The target is a DUF1871 domain-containing protein from Paenibacillus.

Target sequence: MSIIQIITTWDPQNLMTHAPDDEYDYEAKRIENCMIFVESEEDLSERIKQVFFEQFGDDFTKSLEECLKIAKQIIVSDFIINVKVNNKKIYLIEGRKYKFKFNDPEISFNNMIAEVMHIHWIDEDNGENLFYIYVREQKEDYLISVDELLEINNAF

Starting minibinder sequence: LKEIVKEFKKMSEEEAIELGKEYKDKFKSGRIKDPEDQLIMLLLIYKLGPKRNKKKVEKIMDKILN

A model of the two together, with the target as the first chain:
């Protein structure tokens, strides 16, 4: 499951009966790139509308309410990691690369790019959010918690 | 959950290494969401991973097993 699968199923321009399977890859990638910056379903809905309006202009006729339904579908998906880092709500995409900055600057993988895997713990409401990350530069997997982090950024 | 820990402790080091390879593939191919799979992964991280991981795993295991 992915953002592109959700967008392609939605097919807001009615293109999929006549177009390649990758028709919405560009819009989906732009939405993926912005996920770390959105704080709510409403923020994401406005971004989805903006991405599609910039790409299709007046040919994009879906309302903000329709974009909100898609934003809700994305955010509740099991590939979205919802965490709070320094009182900021952040949405991450499982398997995507991010740059992780740690409170302890002596950590050997501080500011390195890593692929993220979220461990959904049985008691998620107590906020012990754990990341299992693969640091390609070290070829090593680490278990980290959100309370170790200063910030998370796009790898690009 | 205690039954899974007992079964894991019976596992040889060689079997744990092979199981660790399977769970690493699960990570790369999909999300580990099942509580039993999450427990097995934590036990593998504890047994096979870097030292810094052990302290975090012990804390989590105390919560699970009481």
């Amino acid at each position: 499951m992915s953002i592109i699968q959700i967008i392609t199923t939605w097919d807001p321009q009615n293109l999929m009966t006549h177009a390649p399977d990758d028709e919405y890859d560009y819009e989906a990638k732009r939405i993926e790139n912005c996920m770390i910056f959105v704080e709510s379903e409403e923020d994401l809905s406005e971004r989805i509308k903006q991405v599609f309006f910039e790409q299709f202009g007046d040919d994009f006729t879906k309302s903000l309410e329709e974009c909100l339904k898609i934003a809700k579908q994305i955010i509740v998906s099991d590939f979205i990691i919802n965490v709070k880092v320094n009182n900021k709500k952040i949405y991450l995409i499982e398997g995507r690369k991010y740059k992780f900055k740690f409170n302890d600057p002596e950590i050997s993988f501080n500011n390195m790019i890593a692929e993220v895997m979220h461990i959904h713990w049985i008691d998620e409401d107590n906020g012990e959010n754990l990341f299992y990350i693969y640091v390609r530069e070290q070829k090593e997997d680490y278990l980290i918690s959100v309370d170790e982090l200063l910030e998370i950024n796009n790898a690009f | 959950l205690k039954e899974i820990v007992k079964e894991f402790k019976k596992m040889s080091e060689e079997e744990a290494i092979e199981l660790g390879k399977e769970y690493k593939d699960k990570f790369k191919s999909g999300r580990i969401k099942d509580p039993e799979d999450q427990l097995i992964m934590l036990l593998l991280i504890y047994k096979l991973g870097p030292k810094r991981n052990k302290k975090k795993v012990e804390k989590i295991m105390d919560k699970i097993l009481n």

Every structure and binding outcome described here is a computational prediction rather than a measurement.

## Trial 1

What happens when the binder receives K24->N in helix 2 and I64->M in helix 4? Predicted binding is about the same. Neither design can be placed reliably on the target, so there are no contacts to compare. The starting design remains the incumbent, the best so far and the basis for the next trial.

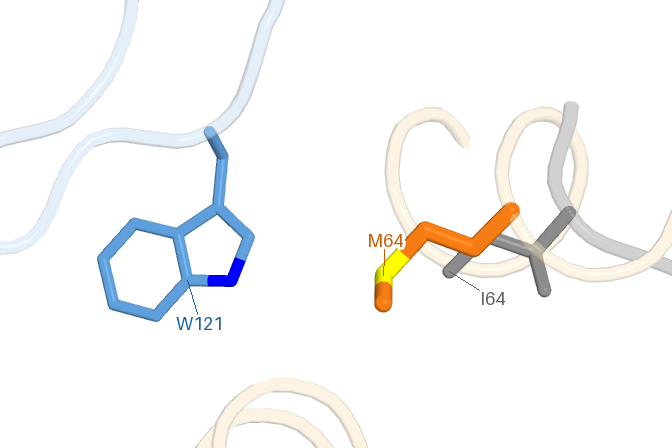
I64->M near target W121, with the old binder laid onto the new pose, the old side chain gray, the new one orange and the target blue. Dashes in these pictures mark polar contacts in a single prediction; the text counts only contacts that most of the models share.

## Trial 2

How does M41->F in helix 3 fare? Predicted affinity increases, making this the incumbent. The binder now has a well-defined placement, with F41 against target I119 and Y132. A rigid aromatic ring probably suits this hydrophobic patch better than flexible methionine.

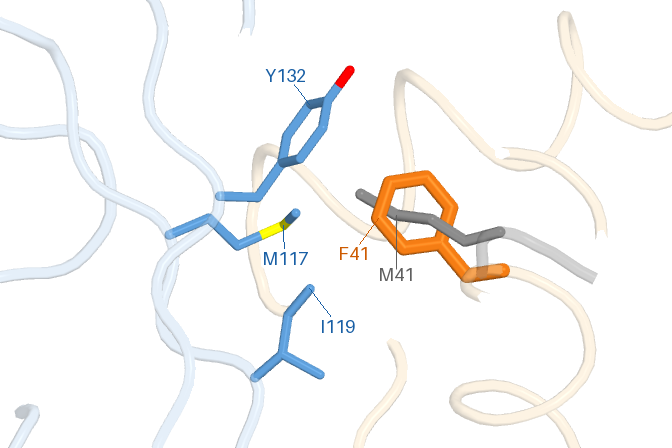
M41->F beside target M117, I119 and Y132.

## Trial 3

What follows from L42->Y in helix 3, together with the loop mutations L1->R and P50->I? Predicted binding is much weaker. In the incumbent, binder L42 rests on target W121, binder P50 grazes target D141, and binder L1 has no consistent partner. The variant loses its clear placement. Tyrosine may be too bulky or polar at position 42, but its effect is not isolated.

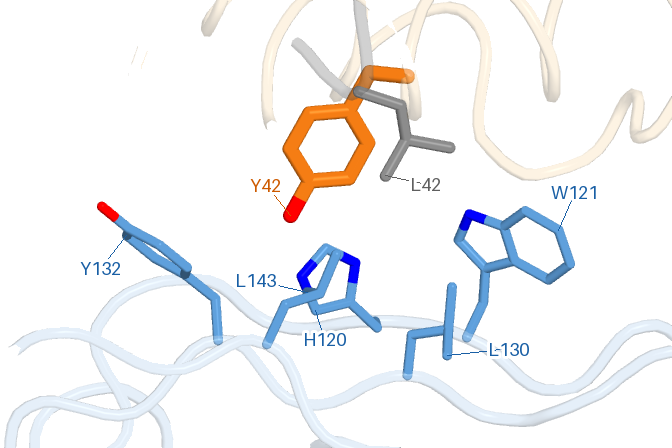
L42->Y among target W121, L130, Y132 and L143.

## Trial 4

What do K28->R in helix 2 and N53->D and K56->I in helix 4 do together? The modelled interaction gets stronger, and all three carry forward.

Binder K28 only brushes target M117, whereas R28 lies against target Y132 and forms a salt bridge with D141. Binder D53 keeps the hydrogen bond to target L143's backbone but loses that to D141. Binder I56 trades lysine's polar links to target S145 and E148 for packing that extends from L143 to I144. Any of these mutations could contribute to the gain.

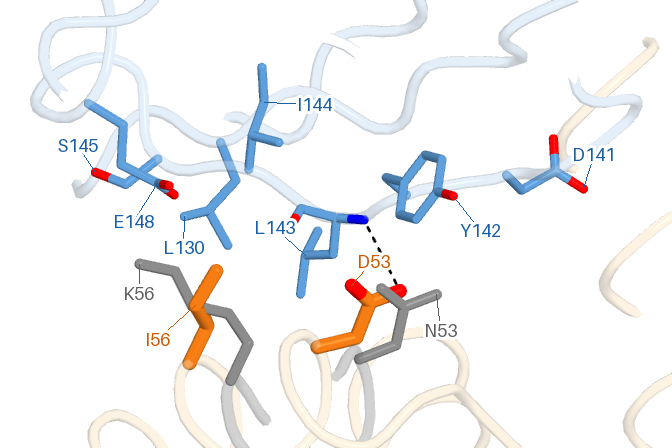
K56->I and N53->D near target D141, L143, I144, S145 and E148.

## Trial 5

What is the effect of L42->I in helix 3? The variant is predicted to bind worse. Binder L42 nestles among target W121, L130 and L143, while with I42 the binding arrangement becomes uncertain. Both side chains are hydrophobic and equal in size, so isoleucine's branch near the backbone probably fits less well.

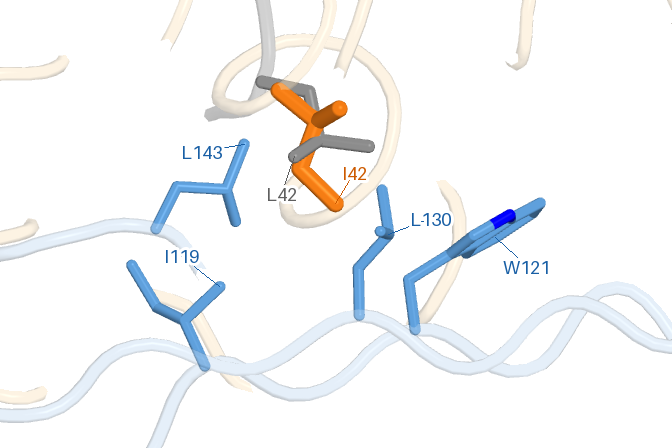
L42->I with target I119, W121, L130 and L143.

## Trial 6

How does the binder respond to L39->F in helix 3 and I60->T in helix 4? Predicted affinity decreases. Binder position 39 keeps its contact with target W121, but position 60 shifts from target W121 to L130, and binder L42 loses target L143. Polar threonine or bulkier phenylalanine may disturb this hydrophobic cluster.

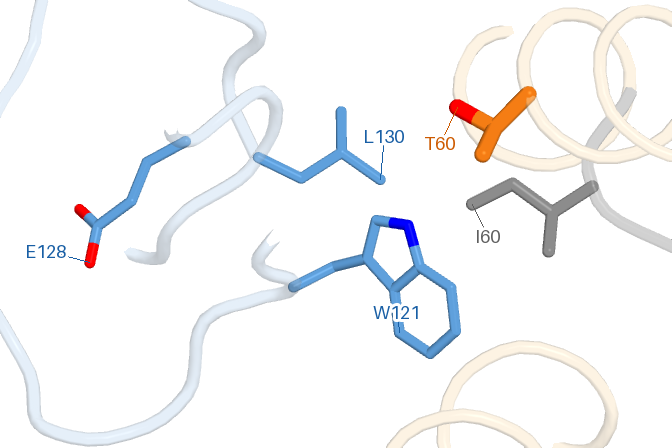
I60->T near target W121, E128 and L130.

## Trial 7

What about I60->V alone in helix 4? It is predicted to be deleterious. Binder V60 retains target W121 and adds L130, but binder F27 loses target M117 and Y132, and binder Q38 loses target I119. The shorter side chain may shift the binder at the expense of packing elsewhere.

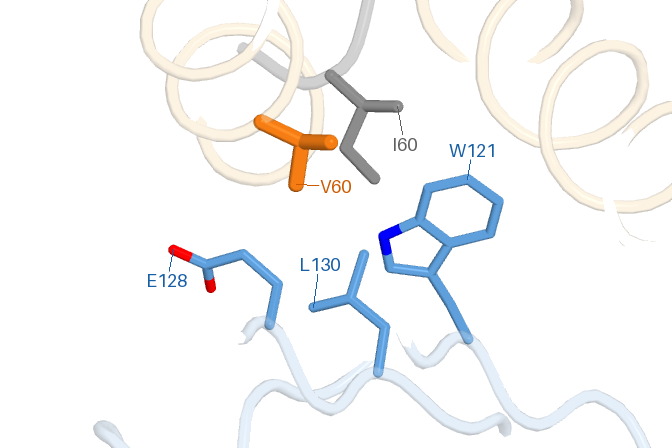
I60->V near target W121, E128 and L130.

## Trial 8

What happens when D53->N restores the starting residue in helix 4? The modelled interaction gets weaker. Both residues hydrogen-bond to the backbone of target L143, but asparagine lacks aspartate's packing against target Y142 and L143. Binder F41 also loses target I119. This suggests that aspartate helps seat the binder, although no salt bridge explains a preference for its charge.

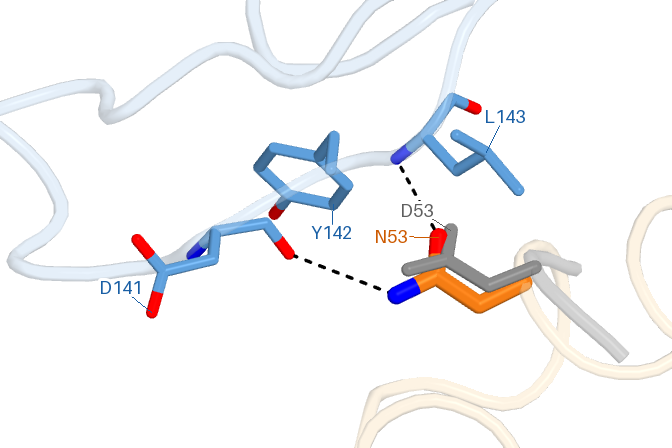
D53->N beside target D141, Y142 and L143.

## Trial 9

How do F27->L in helix 2 and L39->I and L42->E in helix 3 perform? Predicted affinity decreases sharply. In the incumbent, binder F27 covers target M117, I119 and Y132, while binder L39 and L42 both meet target W121. No reliable arrangement emerges for the variant. Burying a charge at position 42 is a plausible cause, though the other mutations may share responsibility.

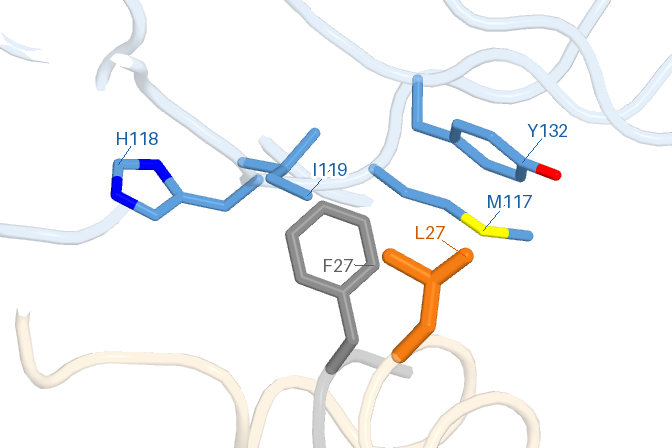
F27->L with target M117, H118, I119 and Y132.

## Trial 10

What comes of K33->H in a loop, I45->E in helix 3 and R52->N in helix 4? This design is predicted to bind far worse. Binder K33 and R52 normally form salt bridges with target E94 and E148, respectively, and binder I45 sits against target Y132 and L143. The variant's placement is unresolved, perhaps because it removes complementary charges while putting an acid beside hydrophobic residues.

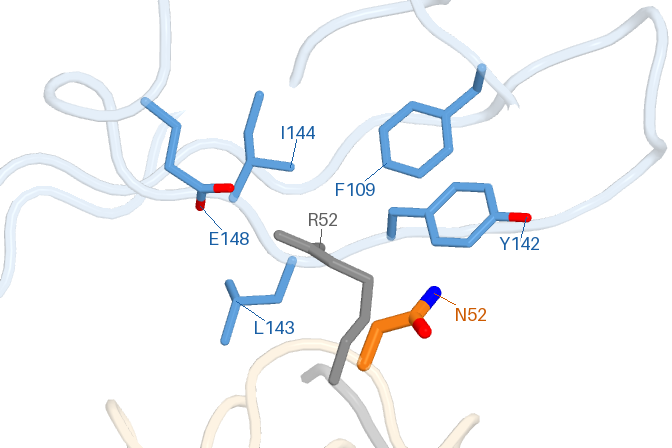
R52->N near target F109, L143 and E148, with the variant laid onto the earlier design's pose.

## Trial 11

What if the loop mutations L1->M and K33->R accompany I45->A in helix 3? Predicted binding is stronger, and this becomes the incumbent.

Binder R33 preserves the salt bridge to target E94 and also leans on H118. Binder M1 keeps leucine's contact with target W121, while the small A45 gives up most of isoleucine's packing. Elsewhere, binder F27 gains target H118 and D141, and binder I32 gains target I119. A closer fit around target H118 may explain the gain, but no single mutation can be credited.

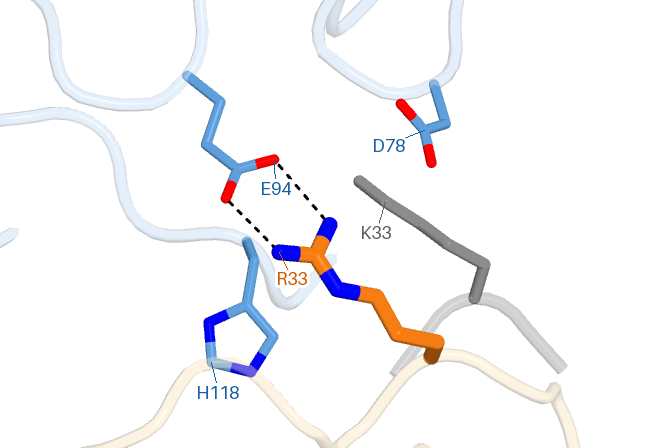
K33->R with target D78, E94 and H118.

## Trial 12

How does R52->M in helix 4 affect the design? The modelled interaction gets much weaker. Binder R52 pairs with target E148 and hydrogen-bonds to the backbone of L143. Methionine's side chain can replace neither interaction, and the variant has no dependable placement. Arginine's charged, hydrogen-bonding tip appears to be an anchor.

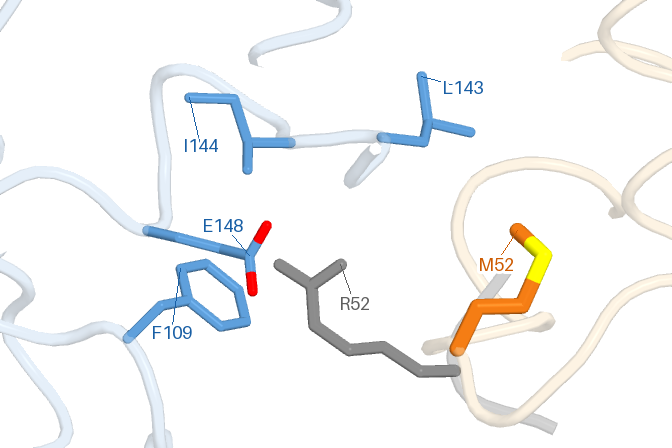
R52->M near target F109, L143, I144 and E148, with the variant laid onto the earlier design's pose.

## Trial 13

What results from Q38->L and F41->M in helix 3 plus D53->S in helix 4? The combination is predicted to be strongly deleterious. Binder L38 makes firmer contact with target H120 than glutamine does, and position 53 still only skims target L143. Binder M41 keeps target Y132 but loses I119, a contact that binder I32 also loses. Removing the ring is a likely contributor, given trial 2.

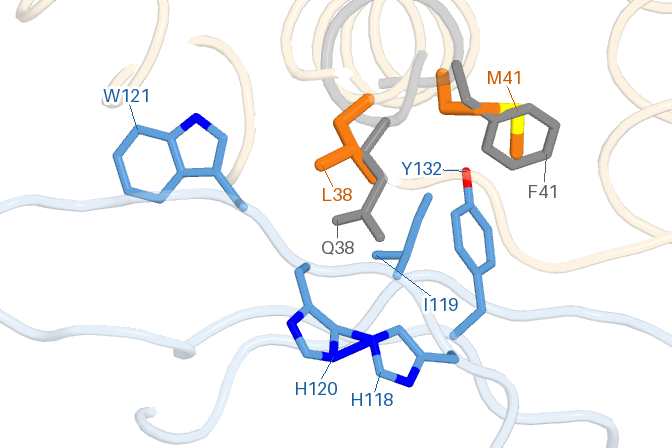
Q38->L and F41->M beside target I119, H120, W121 and Y132.

## Trial 14

What does the loop mutation I32->S do? Predicted affinity decreases greatly. Binder I32 rests against target I119, and its backbone hydrogen-bonds to target H118. Serine makes no lasting contact, and binder F27 also loses target H118. The hydrophobic side chain probably holds the loop where its backbone can form that bond.

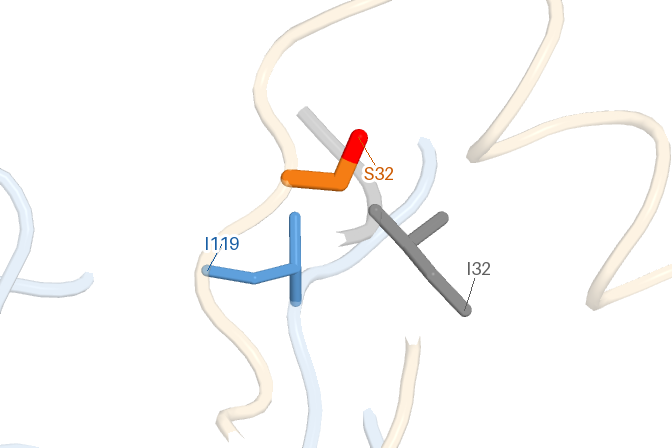
I32->S near target I119, with the old binder laid onto the new pose.

## Trial 15

How does F27->W in helix 2 fare alongside R52->E and K63->Q in helix 4? Predicted binding is far weaker. Binder F27 spans target M117, H118, I119 and D141, while binder R52 and K63 pair with target E148 and D123, respectively. The variant cannot be positioned with confidence. Losing R52 could suffice, as in trial 12, and glutamate may also repel target E148, so tryptophan's own effect is unknown.

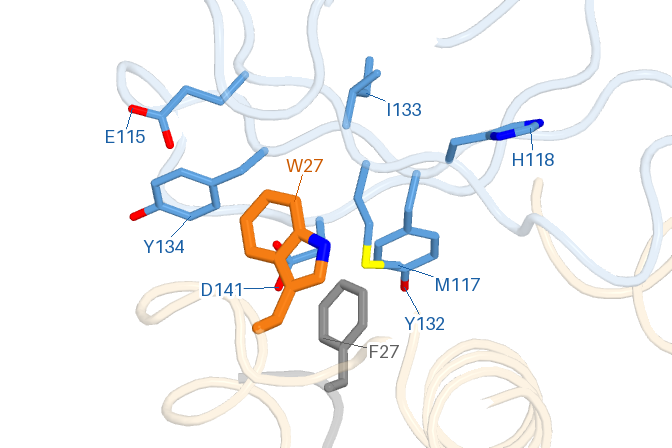
F27->W among target M117, H118, Y132 and D141.

## Trial 16

What happens with R33->H in the loop? The variant is predicted to bind worse. Arginine's salt bridge to target E94 and packing against H118 give way to a faint contact with target D78. Binder K63 also loses its bridge to target D123. Histidine is shorter and mostly uncharged, which probably makes it a poorer partner for target E94.

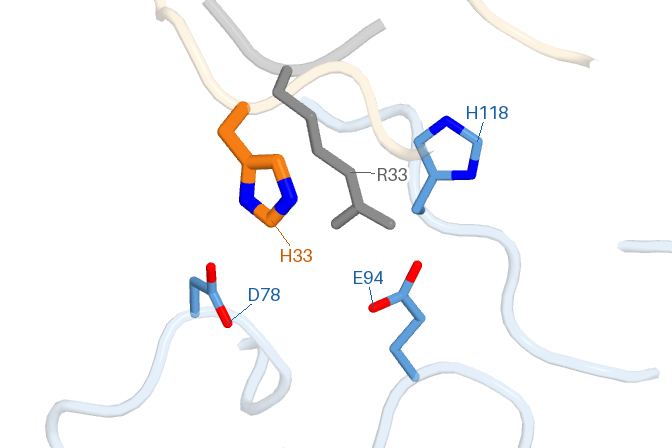
R33->H with target D78, E94 and H118.

## Trial 17

What is the outcome of I32->R in the loop with Q38->T and F41->L in helix 3? The modelled interaction gets weaker.

Binder R32 exchanges isoleucine's hold on target H118 and I119 for a salt bridge to D78 and packing against H120. Binder T38 replaces glancing contacts with packing against target I119 and W121 and a hydrogen bond to I119's backbone. Binder L41 keeps phenylalanine's partners. However, binder F27 and R33 both lose target H118, and the new interactions apparently do not compensate.

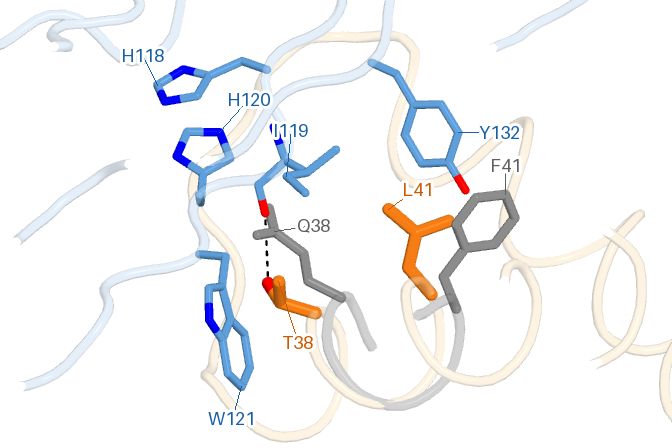
Q38->T and F41->L beside target H118, I119, W121 and Y132.

## Trial 18

What do R31->E in the loop and I60->V in helix 4 produce? The pair is predicted to be beneficial, and both mutations join the incumbent. Binder position 31 still grazes target H118, and position 60 still meets target W121 and L130, so the contacts do not explain the gain. Because I60->V alone weakens predicted binding in trial 7, either R31->E or the mutations adopted in between may make the difference.

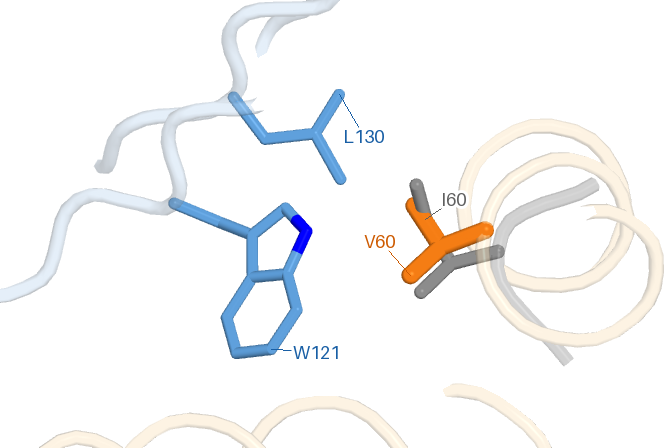
I60->V beside target W121 and L130.

## Trial 19

How does D53->E in helix 4 turn out? Predicted affinity increases, and the mutation is kept. In this incumbent, binder D53 only skims target L143, whereas E53 lies against it and hydrogen-bonds to its backbone. Binder R52 gains target F109, binder I56 gains target I144, and the backbone of binder I32 bonds to target H118. Glutamate's extra reach probably helps seat the helix.

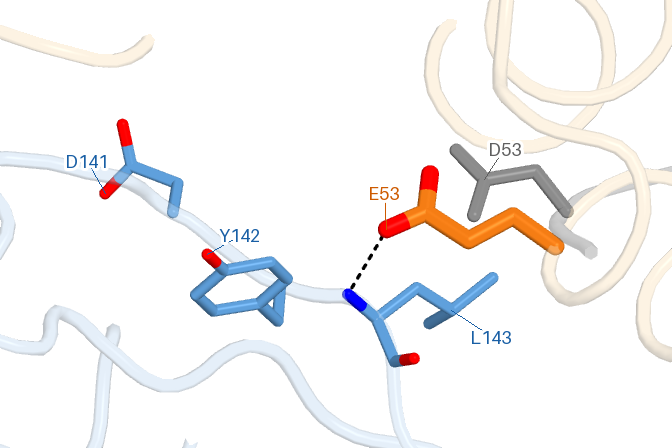
D53->E beside target D141, Y142 and L143.

## What this target wants

The best design overall comes from trial 19. It has a confidently modelled interface and is predicted to bind far better than the start. Relative to that sequence, it carries L1->M, K28->R, R31->E, K33->R, M41->F, I45->A, N53->E, K56->I and I60->V.

Final sequence: MKEIVKEFKKMSEEEAIELGKEYKDKFRSGEIRDPEDQLIFLLLAYKLGPKREKKIVEKVMDKILN

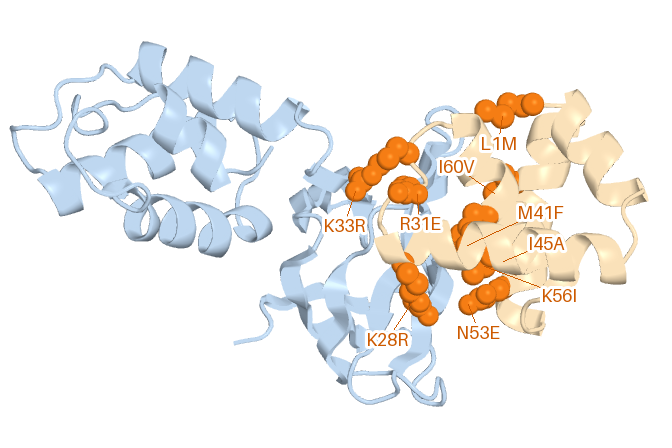
The whole final complex, with the target pale blue, the binder pale orange and side chains that differ from the start as orange spheres.

The predictions favor a hydrophobic center with well-matched shapes. Binder F27 and F41 place aromatic rings against target I119 and Y132, while binder I32 holds the loop against target H118 and I119. Binder M1, L39, L42 and V60 gather around target W121, and binder I56 extends the packing to target L130, L143 and I144. Single mutations support I32, F41 and L42 most directly, whereas valine at position 60 is favored only in combination.

Around that center, the predictions favor long, charged side chains. Binder R28, R33 and R52 pair with target D141, E94 and E148, respectively, and binder E53 reaches the backbone of target L143.

They argue against removing the binder's arginine at 52, and against serine at 32, histidine at 33, methionine at 41, isoleucine at 42 or asparagine at 53. Acids at binder positions 42 and 45 also look unfavorable, although that evidence comes only from combined mutations.